User: How does this minibinder sit on its target, an MHC class I antigen from Prevotellaceae?

Starting design: SKLVREAEKEFLEELPKLAKVDPRIGRAYKKVVESLGDNAKVFESPEEYAEFLKVNTKALREALAAQ

Target, possibly one domain of the protein: MNTTENRTSIARYIWRIFQHSVIPLSWGICFASVRTLSNGTEFHVQGFKMTGYVRVEYDEGSDTFTVTLTPDENQGNRKIIENVYLDNLISVIDGNVEYCENYETRVRQWLRKQAV

Predicted structure:
Amino acid sequence: MNTTENRTSIARYIWRIFQHSVIPLSWGICFASVRTLSNGTEFHVQGFKMTGYVRVEYDEGSDTFTVTLTPDENQGNRKIIENVYLDNLISVIDGNVEYCENYETRVRQWLRKQAV
Amino acid sequence: SKLVREAEKEFLEELPKLAKVDPRIGRAYKKVVESLGDNAKVFESPEEYAEFLKVNTKALREALAAQ
């Protein structure tokens, strides 16, 4: 197995996880921004809590993911969340990018502004 | 590509129905519609993109059925 094939497999594995949930679709992913990294993937999001880059990297030594959140310039500080497990990967990203207190109300208000 | 257009059509037909029931789904719908023009360029092939749409359409249908 070469390094390129292995990198592609890890990124595809992460995206298969995202594909089985509606939650990542709400993050405002710019699919043109999706990148394959040596051990993960990176993509731009536009959520209620953050507009910027999400990087998801697999740490083989700990069998966990590291999520790096990099807001666009002047939108906040980079945040690194280590020791993220497969079964809470989506919720960790969602909590930092999109989900907020009174979310249902926030979404309904946002939808009204989008016009029908 | 014809495969991609068919998958997008199916996806777009289901989401508006679901969006009226669940605000999360409504948020997802609008975000995907905003990005559709660029999605095929990101995936390694039209087949990968079509599969992404089918899997996410299935997930949305299952979320609605669980209500």
């Amino acid at each position: 197995m070469n390094t390129t094939e292995n990198r592609t497999s890890i990124a595809r594995y992460i995206w298969r996880i995202f594909q089985h949930s509606v939650i990542p679709l709400s993050w405002g992913i710019c699919f043109a921004s999706v990148r394959t990294l040596s051990n993960g993937t990176e993509f731009h999001v536009q959520g209620f809590k953050m507009t910027g880059y999400v990087r998801v990297e697999y740490d083989e030594g700990s069998d966990t993911f590291t999520v790096t959140l990099t807001p666009d310039e002047n939108q906040g500080n980079r945040k690194i969340i280590e020791n993220v497990y497969l079964d809470n990967l989506i919720s960790v990203i969602d909590g930092n990018v999109e989900y907020c207190e009174n979310y249902e109300t926030r979404v309904r208000q946002w939808l009204r502004k989008q016009a029908v | 590509s014809k495969l991609v257009r068919e998958a997008e059509k199916e996806f777009l037909e289901e989401l508006p129905k679901l969006a009226k029931v669940d605000p999360r789904i409504g948020r997802a719908y609008k975000k995907v519609v905003e990005s559709l023009g660029d999605n095929a360029k990101v995936f390694e092939s039209p087949e990968e993109y079509a599969e992404f749409l089918k899997v996410n359409t299935k997930a949305l249908r299952e979320a609605l059925a669980a209500q």

Expert: All structures and binding effects here are computed, and none is measured experimentally. In the binder's second helix, Arg24 and Arg27 form salt bridges with target Asp94 and Glu98, while later residues cover target Leu25 and Phe31. The third helix meets target Gln19, Val22 and Leu25, and binder Glu44 and Glu48 pair with target Arg12.

User: What happens with glutamine in place of Arg24 and isoleucine in place of Val55?

Expert: This candidate is predicted to impair binding. It cannot be placed reliably on the target. Neutral glutamine cannot keep the salt bridge to target Asp94, though the substitution beside target Gln19 may also matter.

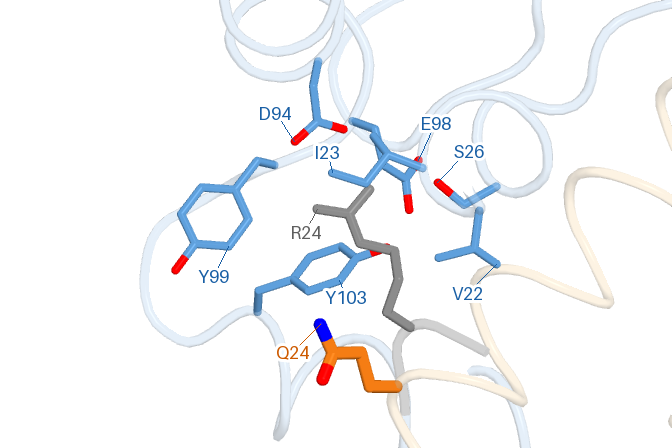
Glutamine in place of Arg24 near target Ser26 and Asp94, with the old side chain gray, the new one orange and the target blue. The close-ups each come from a single predicted structure, whose polar contacts are dashed; only those that persist from model to model count as bonds in the text.

User: And leucine in place of Phe52?

Expert: Predicted binding is about unchanged, so the start remains the running best. The third-helix ring rests against target Gln19 and Phe31, whereas leucine only grazes Gln19, suggesting the ring is dispensable.

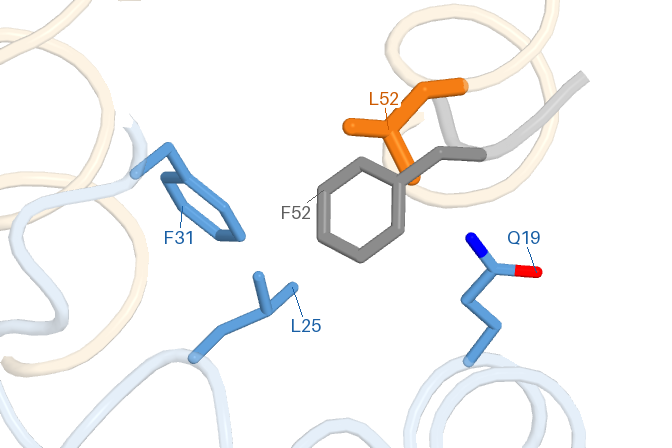
Leucine in place of Phe52, with target Gln19 and Phe31.

User: What about asparagine in place of Arg27?

Expert: It is expected to reduce affinity. The binding geometry becomes uncertain, but short, neutral asparagine probably cannot replace arginine's pairing with target Glu98 or its reach across target Phe48, Val107 and Trp110.

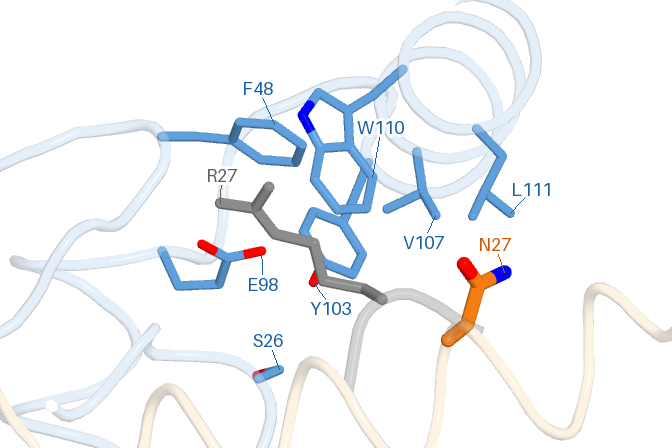
Asparagine in place of Arg27, with target Glu98 and Trp110.

User: Glycine in place of Arg24, with aspartate in place of Glu44?

Expert: The result is a poorer predicted binder, with no dependable placement. Glycine removes the side chain that meets target Asp94, and aspartate shortens the loop's reach toward target Arg12. Either could contribute.

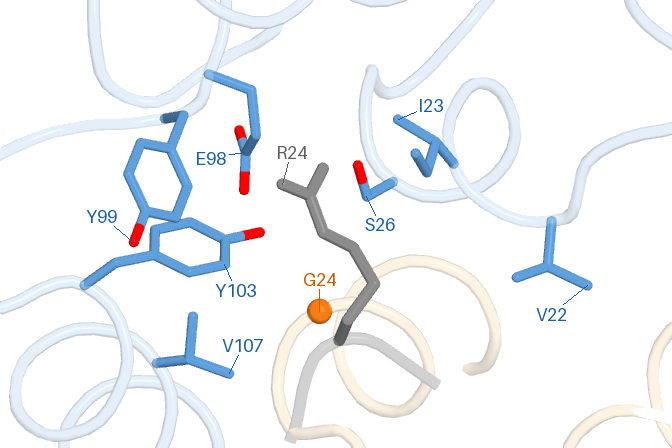
Glycine in place of Arg24, with target Ile23, Ser26 and Tyr103.

User: How does phenylalanine in place of Arg27 fare?

Expert: It is predicted to diminish binding. Its contacts are uncertain, but a ring apparently cannot stand in for arginine's charge beside target Glu98, despite the aromatic neighbours.

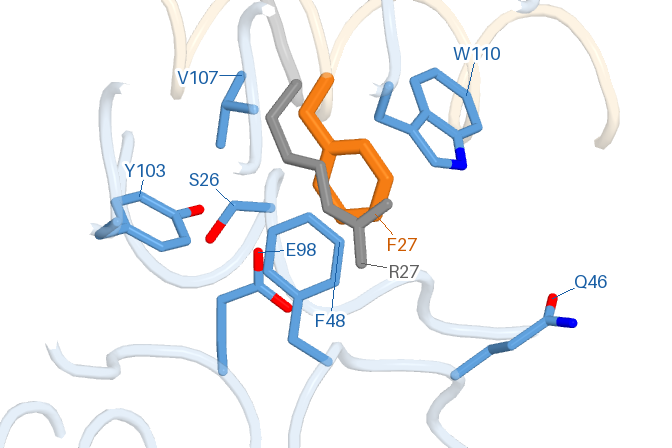
Phenylalanine in place of Arg27, with target Phe48, Glu98 and Trp110.

User: Isoleucine in place of Val32, plus glutamine in place of Asn56?

Expert: Together they are predicted to improve binding, and this becomes the running best. Both positions, on the second and third helices, touch target Leu25 before and after. Larger side chains may fit around it more snugly, though neither earns the credit alone.

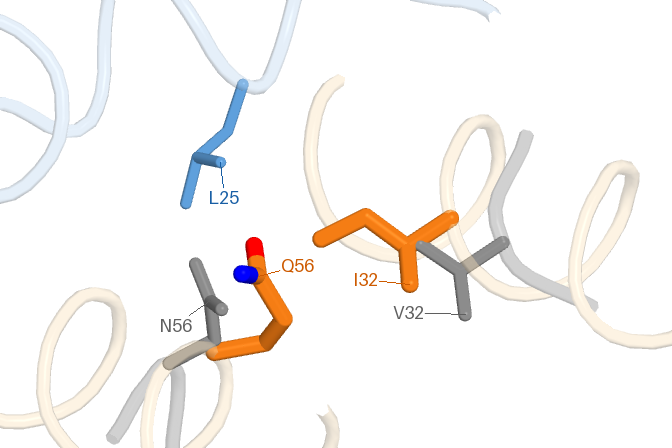
Isoleucine in place of Val32 and glutamine in place of Asn56, with target Leu25.

User: What does histidine in place of Arg24 do?

Expert: It is expected to reduce affinity, and leaves the complex poorly defined. Arginine lies against target Ile23 and Tyr103, hydrogen-bonds to Ser26 and pairs with Asp94. Shorter, mostly neutral histidine probably cannot combine those roles.

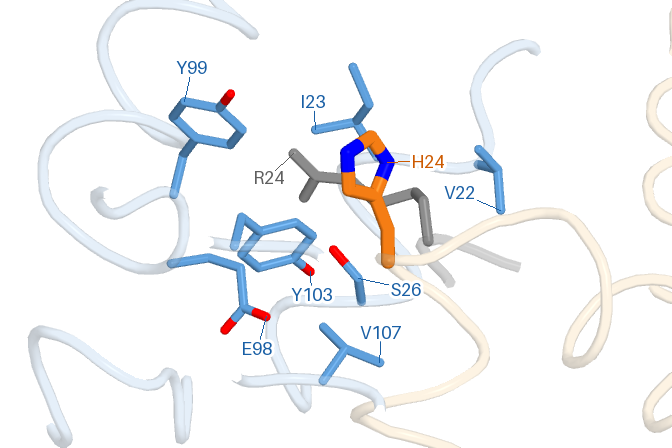
Histidine in place of Arg24, with target Ile23, Ser26 and Tyr103.

User: Lysine in place of Arg27 and aspartate in place of Lys30?

Expert: These are predicted to impair binding. Lysine keeps the bridge to target Glu98, and both positions still touch target Trp110, but contacts with target Leu25, Phe31 and the Gln46 backbone are lost farther along the helix. Keeping the charge at 27 seems insufficient in this pairing.

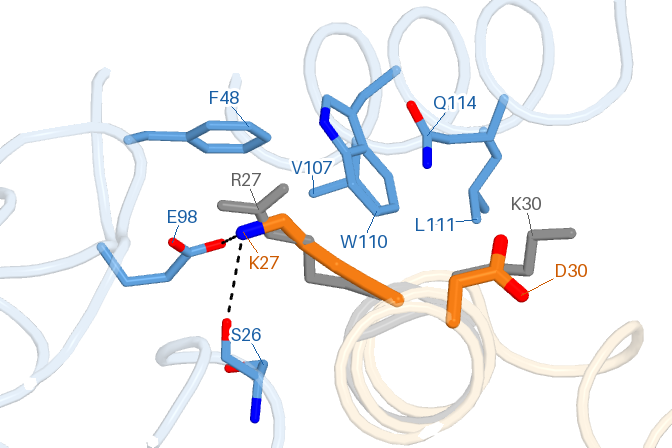
Lysine in place of Arg27 and aspartate in place of Lys30, with target Glu98 and Trp110.

User: And isoleucine in place of Glu62?

Expert: It is predicted to boost binding greatly and joins the running best. Neither residue at this third-helix position touches the target consistently. Elsewhere, binder Lys31 settles against target Gln46 while some other packing disappears, so the contacts do not explain the gain.

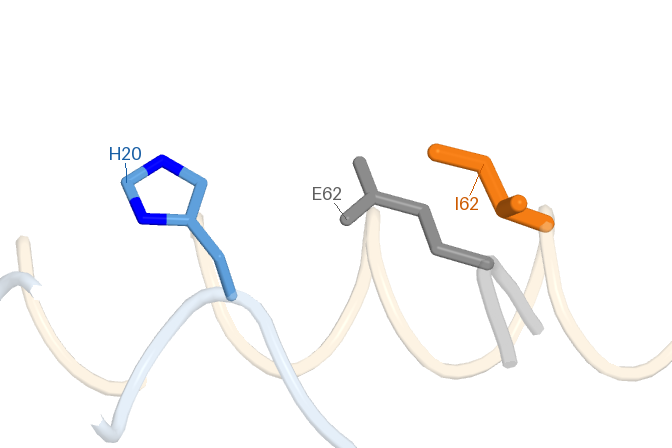
Isoleucine in place of Glu62, with target His20.

User: Asparagine in place of Arg24, with valine in place of Glu48?

Expert: This is a far poorer predicted binder, whose position is unresolved. Both substitutions remove charges, presumably sacrificing the salt bridges to target Asp94 and Arg12.

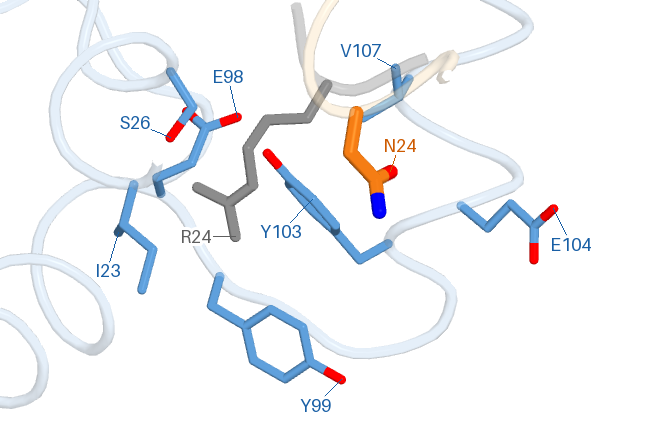
Asparagine in place of Arg24, with target Ile23, Ser26 and Tyr103.

User: What about histidine in place of Pro23 and phenylalanine in place of Arg27?

Expert: They are expected to reduce affinity sharply. Histidine keeps proline's contact with target Arg108 but loses Glu104 and Val107. Phenylalanine retains arginine's nonpolar partners without bridging to target Glu98, again suggesting that charge matters.

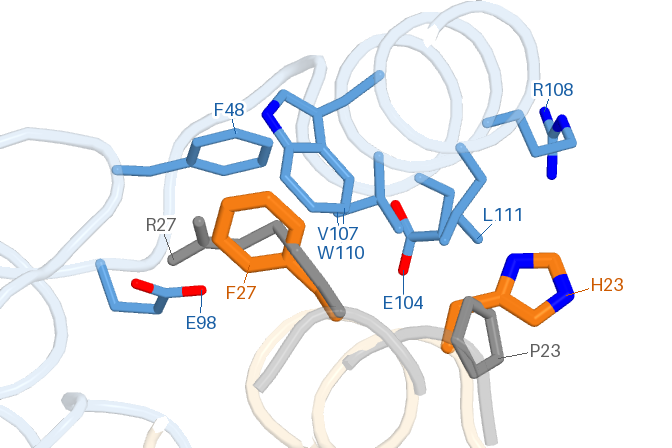
Histidine in place of Pro23 and phenylalanine in place of Arg27, with target Glu98 and Arg108.

User: Leucine in place of Phe11 and glutamate in place of Gln56?

Expert: The pair is predicted to diminish binding greatly. Leucine loses a faint first-helix contact with target Leu25. Glutamate loses glutamine's hydrogen bonds to the backbone of target Gln19 and Ser21, plausibly because it lacks the amide donor.

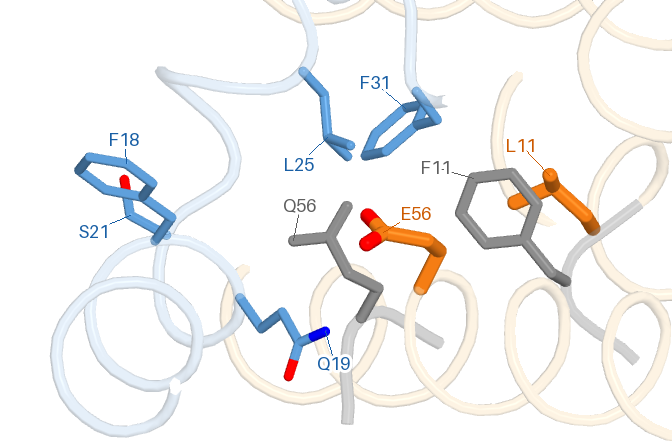
Leucine in place of Phe11 and glutamate in place of Gln56, with target Gln19, Ser21 and Leu25.

User: Glutamate in place of Ile32, plus tyrosine in place of Glu48?

Expert: That makes a much poorer predicted binder, with no trustworthy arrangement. Likely costs are a charge against nonpolar target Leu25 and removal of the acid that pairs with target Arg12.

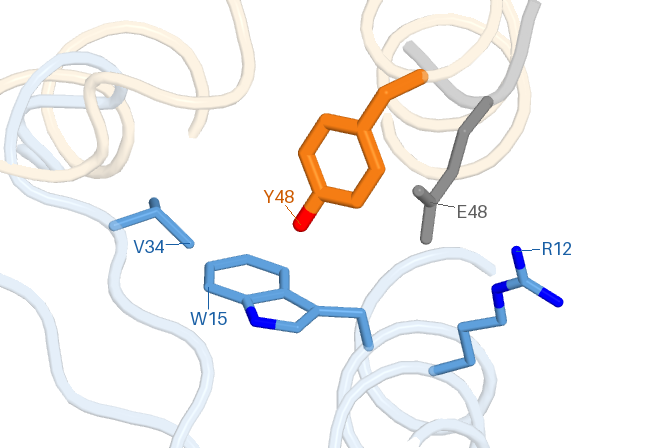
Tyrosine in place of Glu48, with target Arg12 and Trp15.

User: Alanine in place of Arg24 and tyrosine in place of Phe52?

Expert: They are predicted to impair binding severely. The new contacts are uncertain, but alanine cannot reproduce arginine's bonds to target Ser26 and Asp94. Any effect of tyrosine near target Gln19 cannot be separated out.

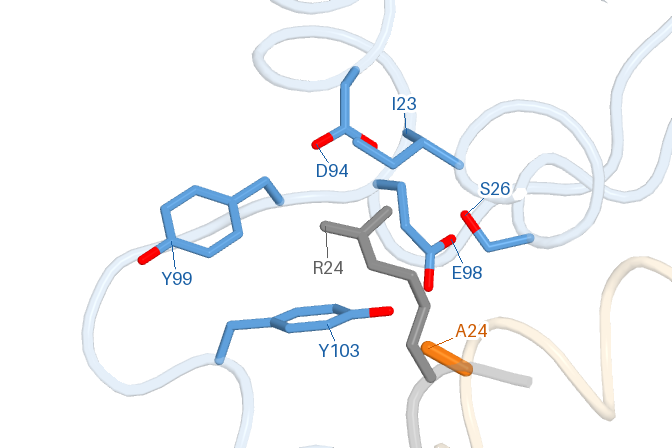
Alanine in place of Arg24, with target Ser26 and Asp94.

User: How about methionine in place of Asn39 and lysine in place of Glu44?

Expert: This candidate is expected to enhance affinity and becomes the running best. Methionine keeps the contact with target Phe31, which binder Asp38 now joins, and may suit that ring better than polar asparagine. In the loop, lysine trades a bridge to target Arg12 for contact with Thr8. Either substitution could be responsible.

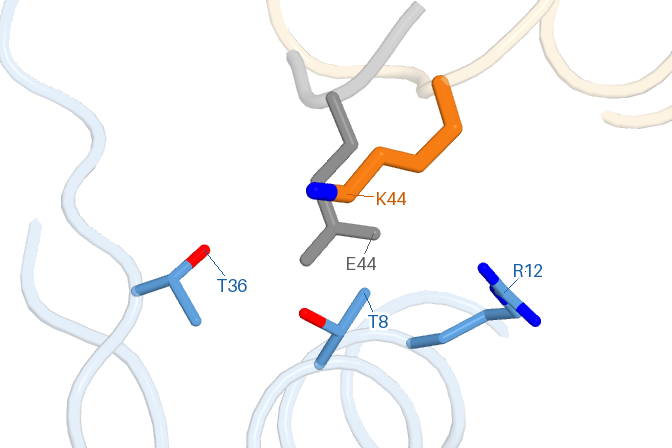
Lysine in place of Glu44, with target Thr8 and Arg12.

User: Tryptophan in place of Leu15, with methionine in place of Ile25?

Expert: These are predicted to diminish binding strongly. Glancing contacts with target Leu25 and Val22 become fuller, but binder Lys31 loses its hydrogen bond to target Gln46, and binder Leu18 and Ser35 lose their packing. The added bulk may shift the helices.

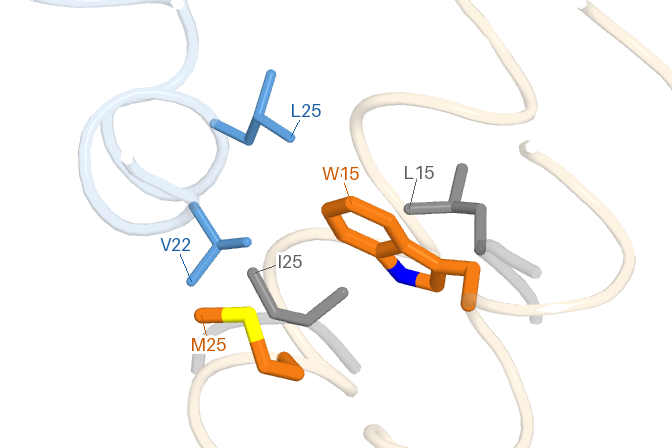
Tryptophan in place of Leu15 and methionine in place of Ile25, with target Val22 and Leu25.

User: Arginine in place of Lys31 and glutamine in place of Ala59?

Expert: The combination is expected to reduce affinity. Arginine keeps the hydrogen bond to target Gln46 and adds one to the Gly28 backbone, while position 59 moves from target Ser21 to His20. These contacts offer no clear reason for the decline.

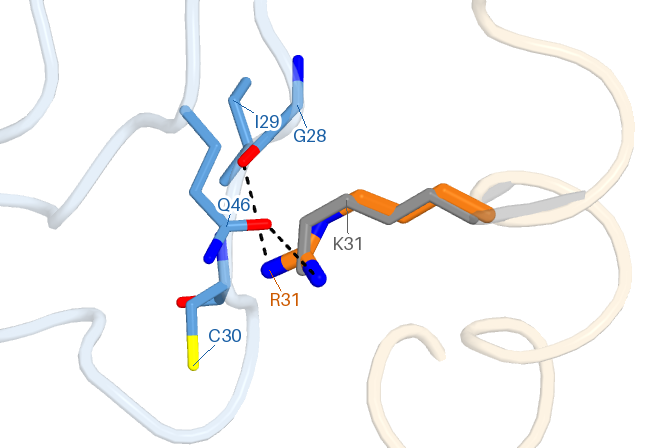
Arginine in place of Lys31, with target Gly28 and Gln46.

User: And alanine in place of Pro23?

Expert: Expected affinity stays about level, and the running best stands. Alanine still touches target Val107 and Arg108, so proline's additional contact with Glu104 seems expendable.

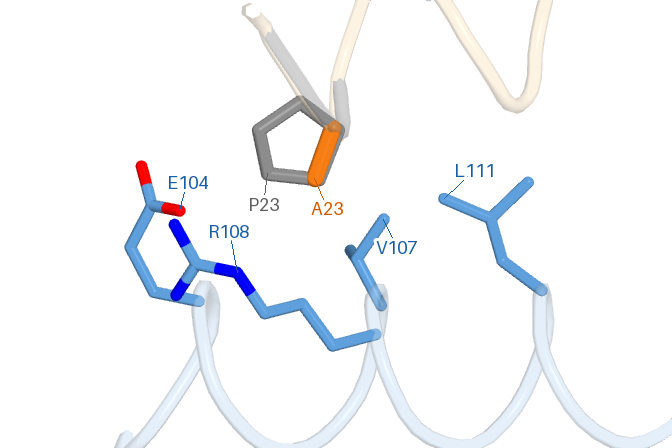
Alanine in place of Pro23, with target Glu104, Val107 and Arg108.

User: Leucine in place of Ile32 and tyrosine in place of Ala59?

Expert: Predicted binding is much the same, so neither is kept. Leucine preserves the nonpolar contact with target Leu25, and tyrosine meets target His20 instead of Ser21. A new hydrogen bond from binder Gln56 to the target's Phe18 backbone may offset packing lost at target Val22 and Phe31.

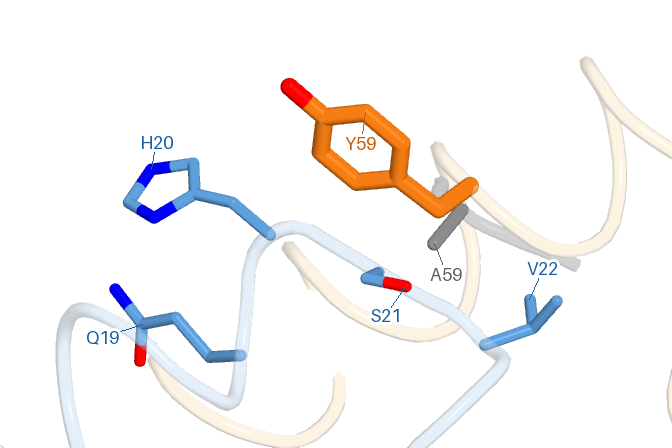
Tyrosine in place of Ala59, with target His20 and Ser21.

User: Which design is best overall, and what does this target want?

Expert: The best carries isoleucine in place of Val32, methionine in place of Asn39, lysine in place of Glu44, glutamine in place of Asn56 and isoleucine in place of Glu62. It is a far better predicted binder than the start, with a confidently modelled interface.

Its sequence: SKLVREAEKEFLEELPKLAKVDPRIGRAYKKIVESLGDMAKVFKSPEEYAEFLKVQTKALRIALAAQ

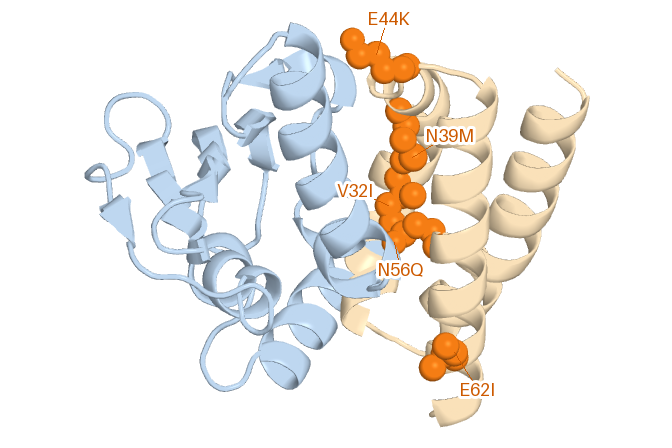
The final complex, with the target pale blue, the binder pale orange and side chains that differ from the start as orange spheres.

The predictions favor arginine at binder positions 24 and 27, reaching target Asp94 and Glu98 while lying against nonpolar neighbours. They also favor isoleucine over glutamate at 62, for reasons the contacts leave open.

Paired substitutions suggest, less firmly, nonpolar side chains at binder 32 and 39 for target Leu25 and Phe31, glutamine at 56 to bond with the target backbone, lysine at 31 for target Gln46, and an acid at 48 for target Arg12. Binder position 23 tolerates alanine, and 52 tolerates leucine. The predictions argue against replacing either arginine and, more tentatively, against acids at binder 30, 32 or 56 and extra bulk around binder 15 and 25.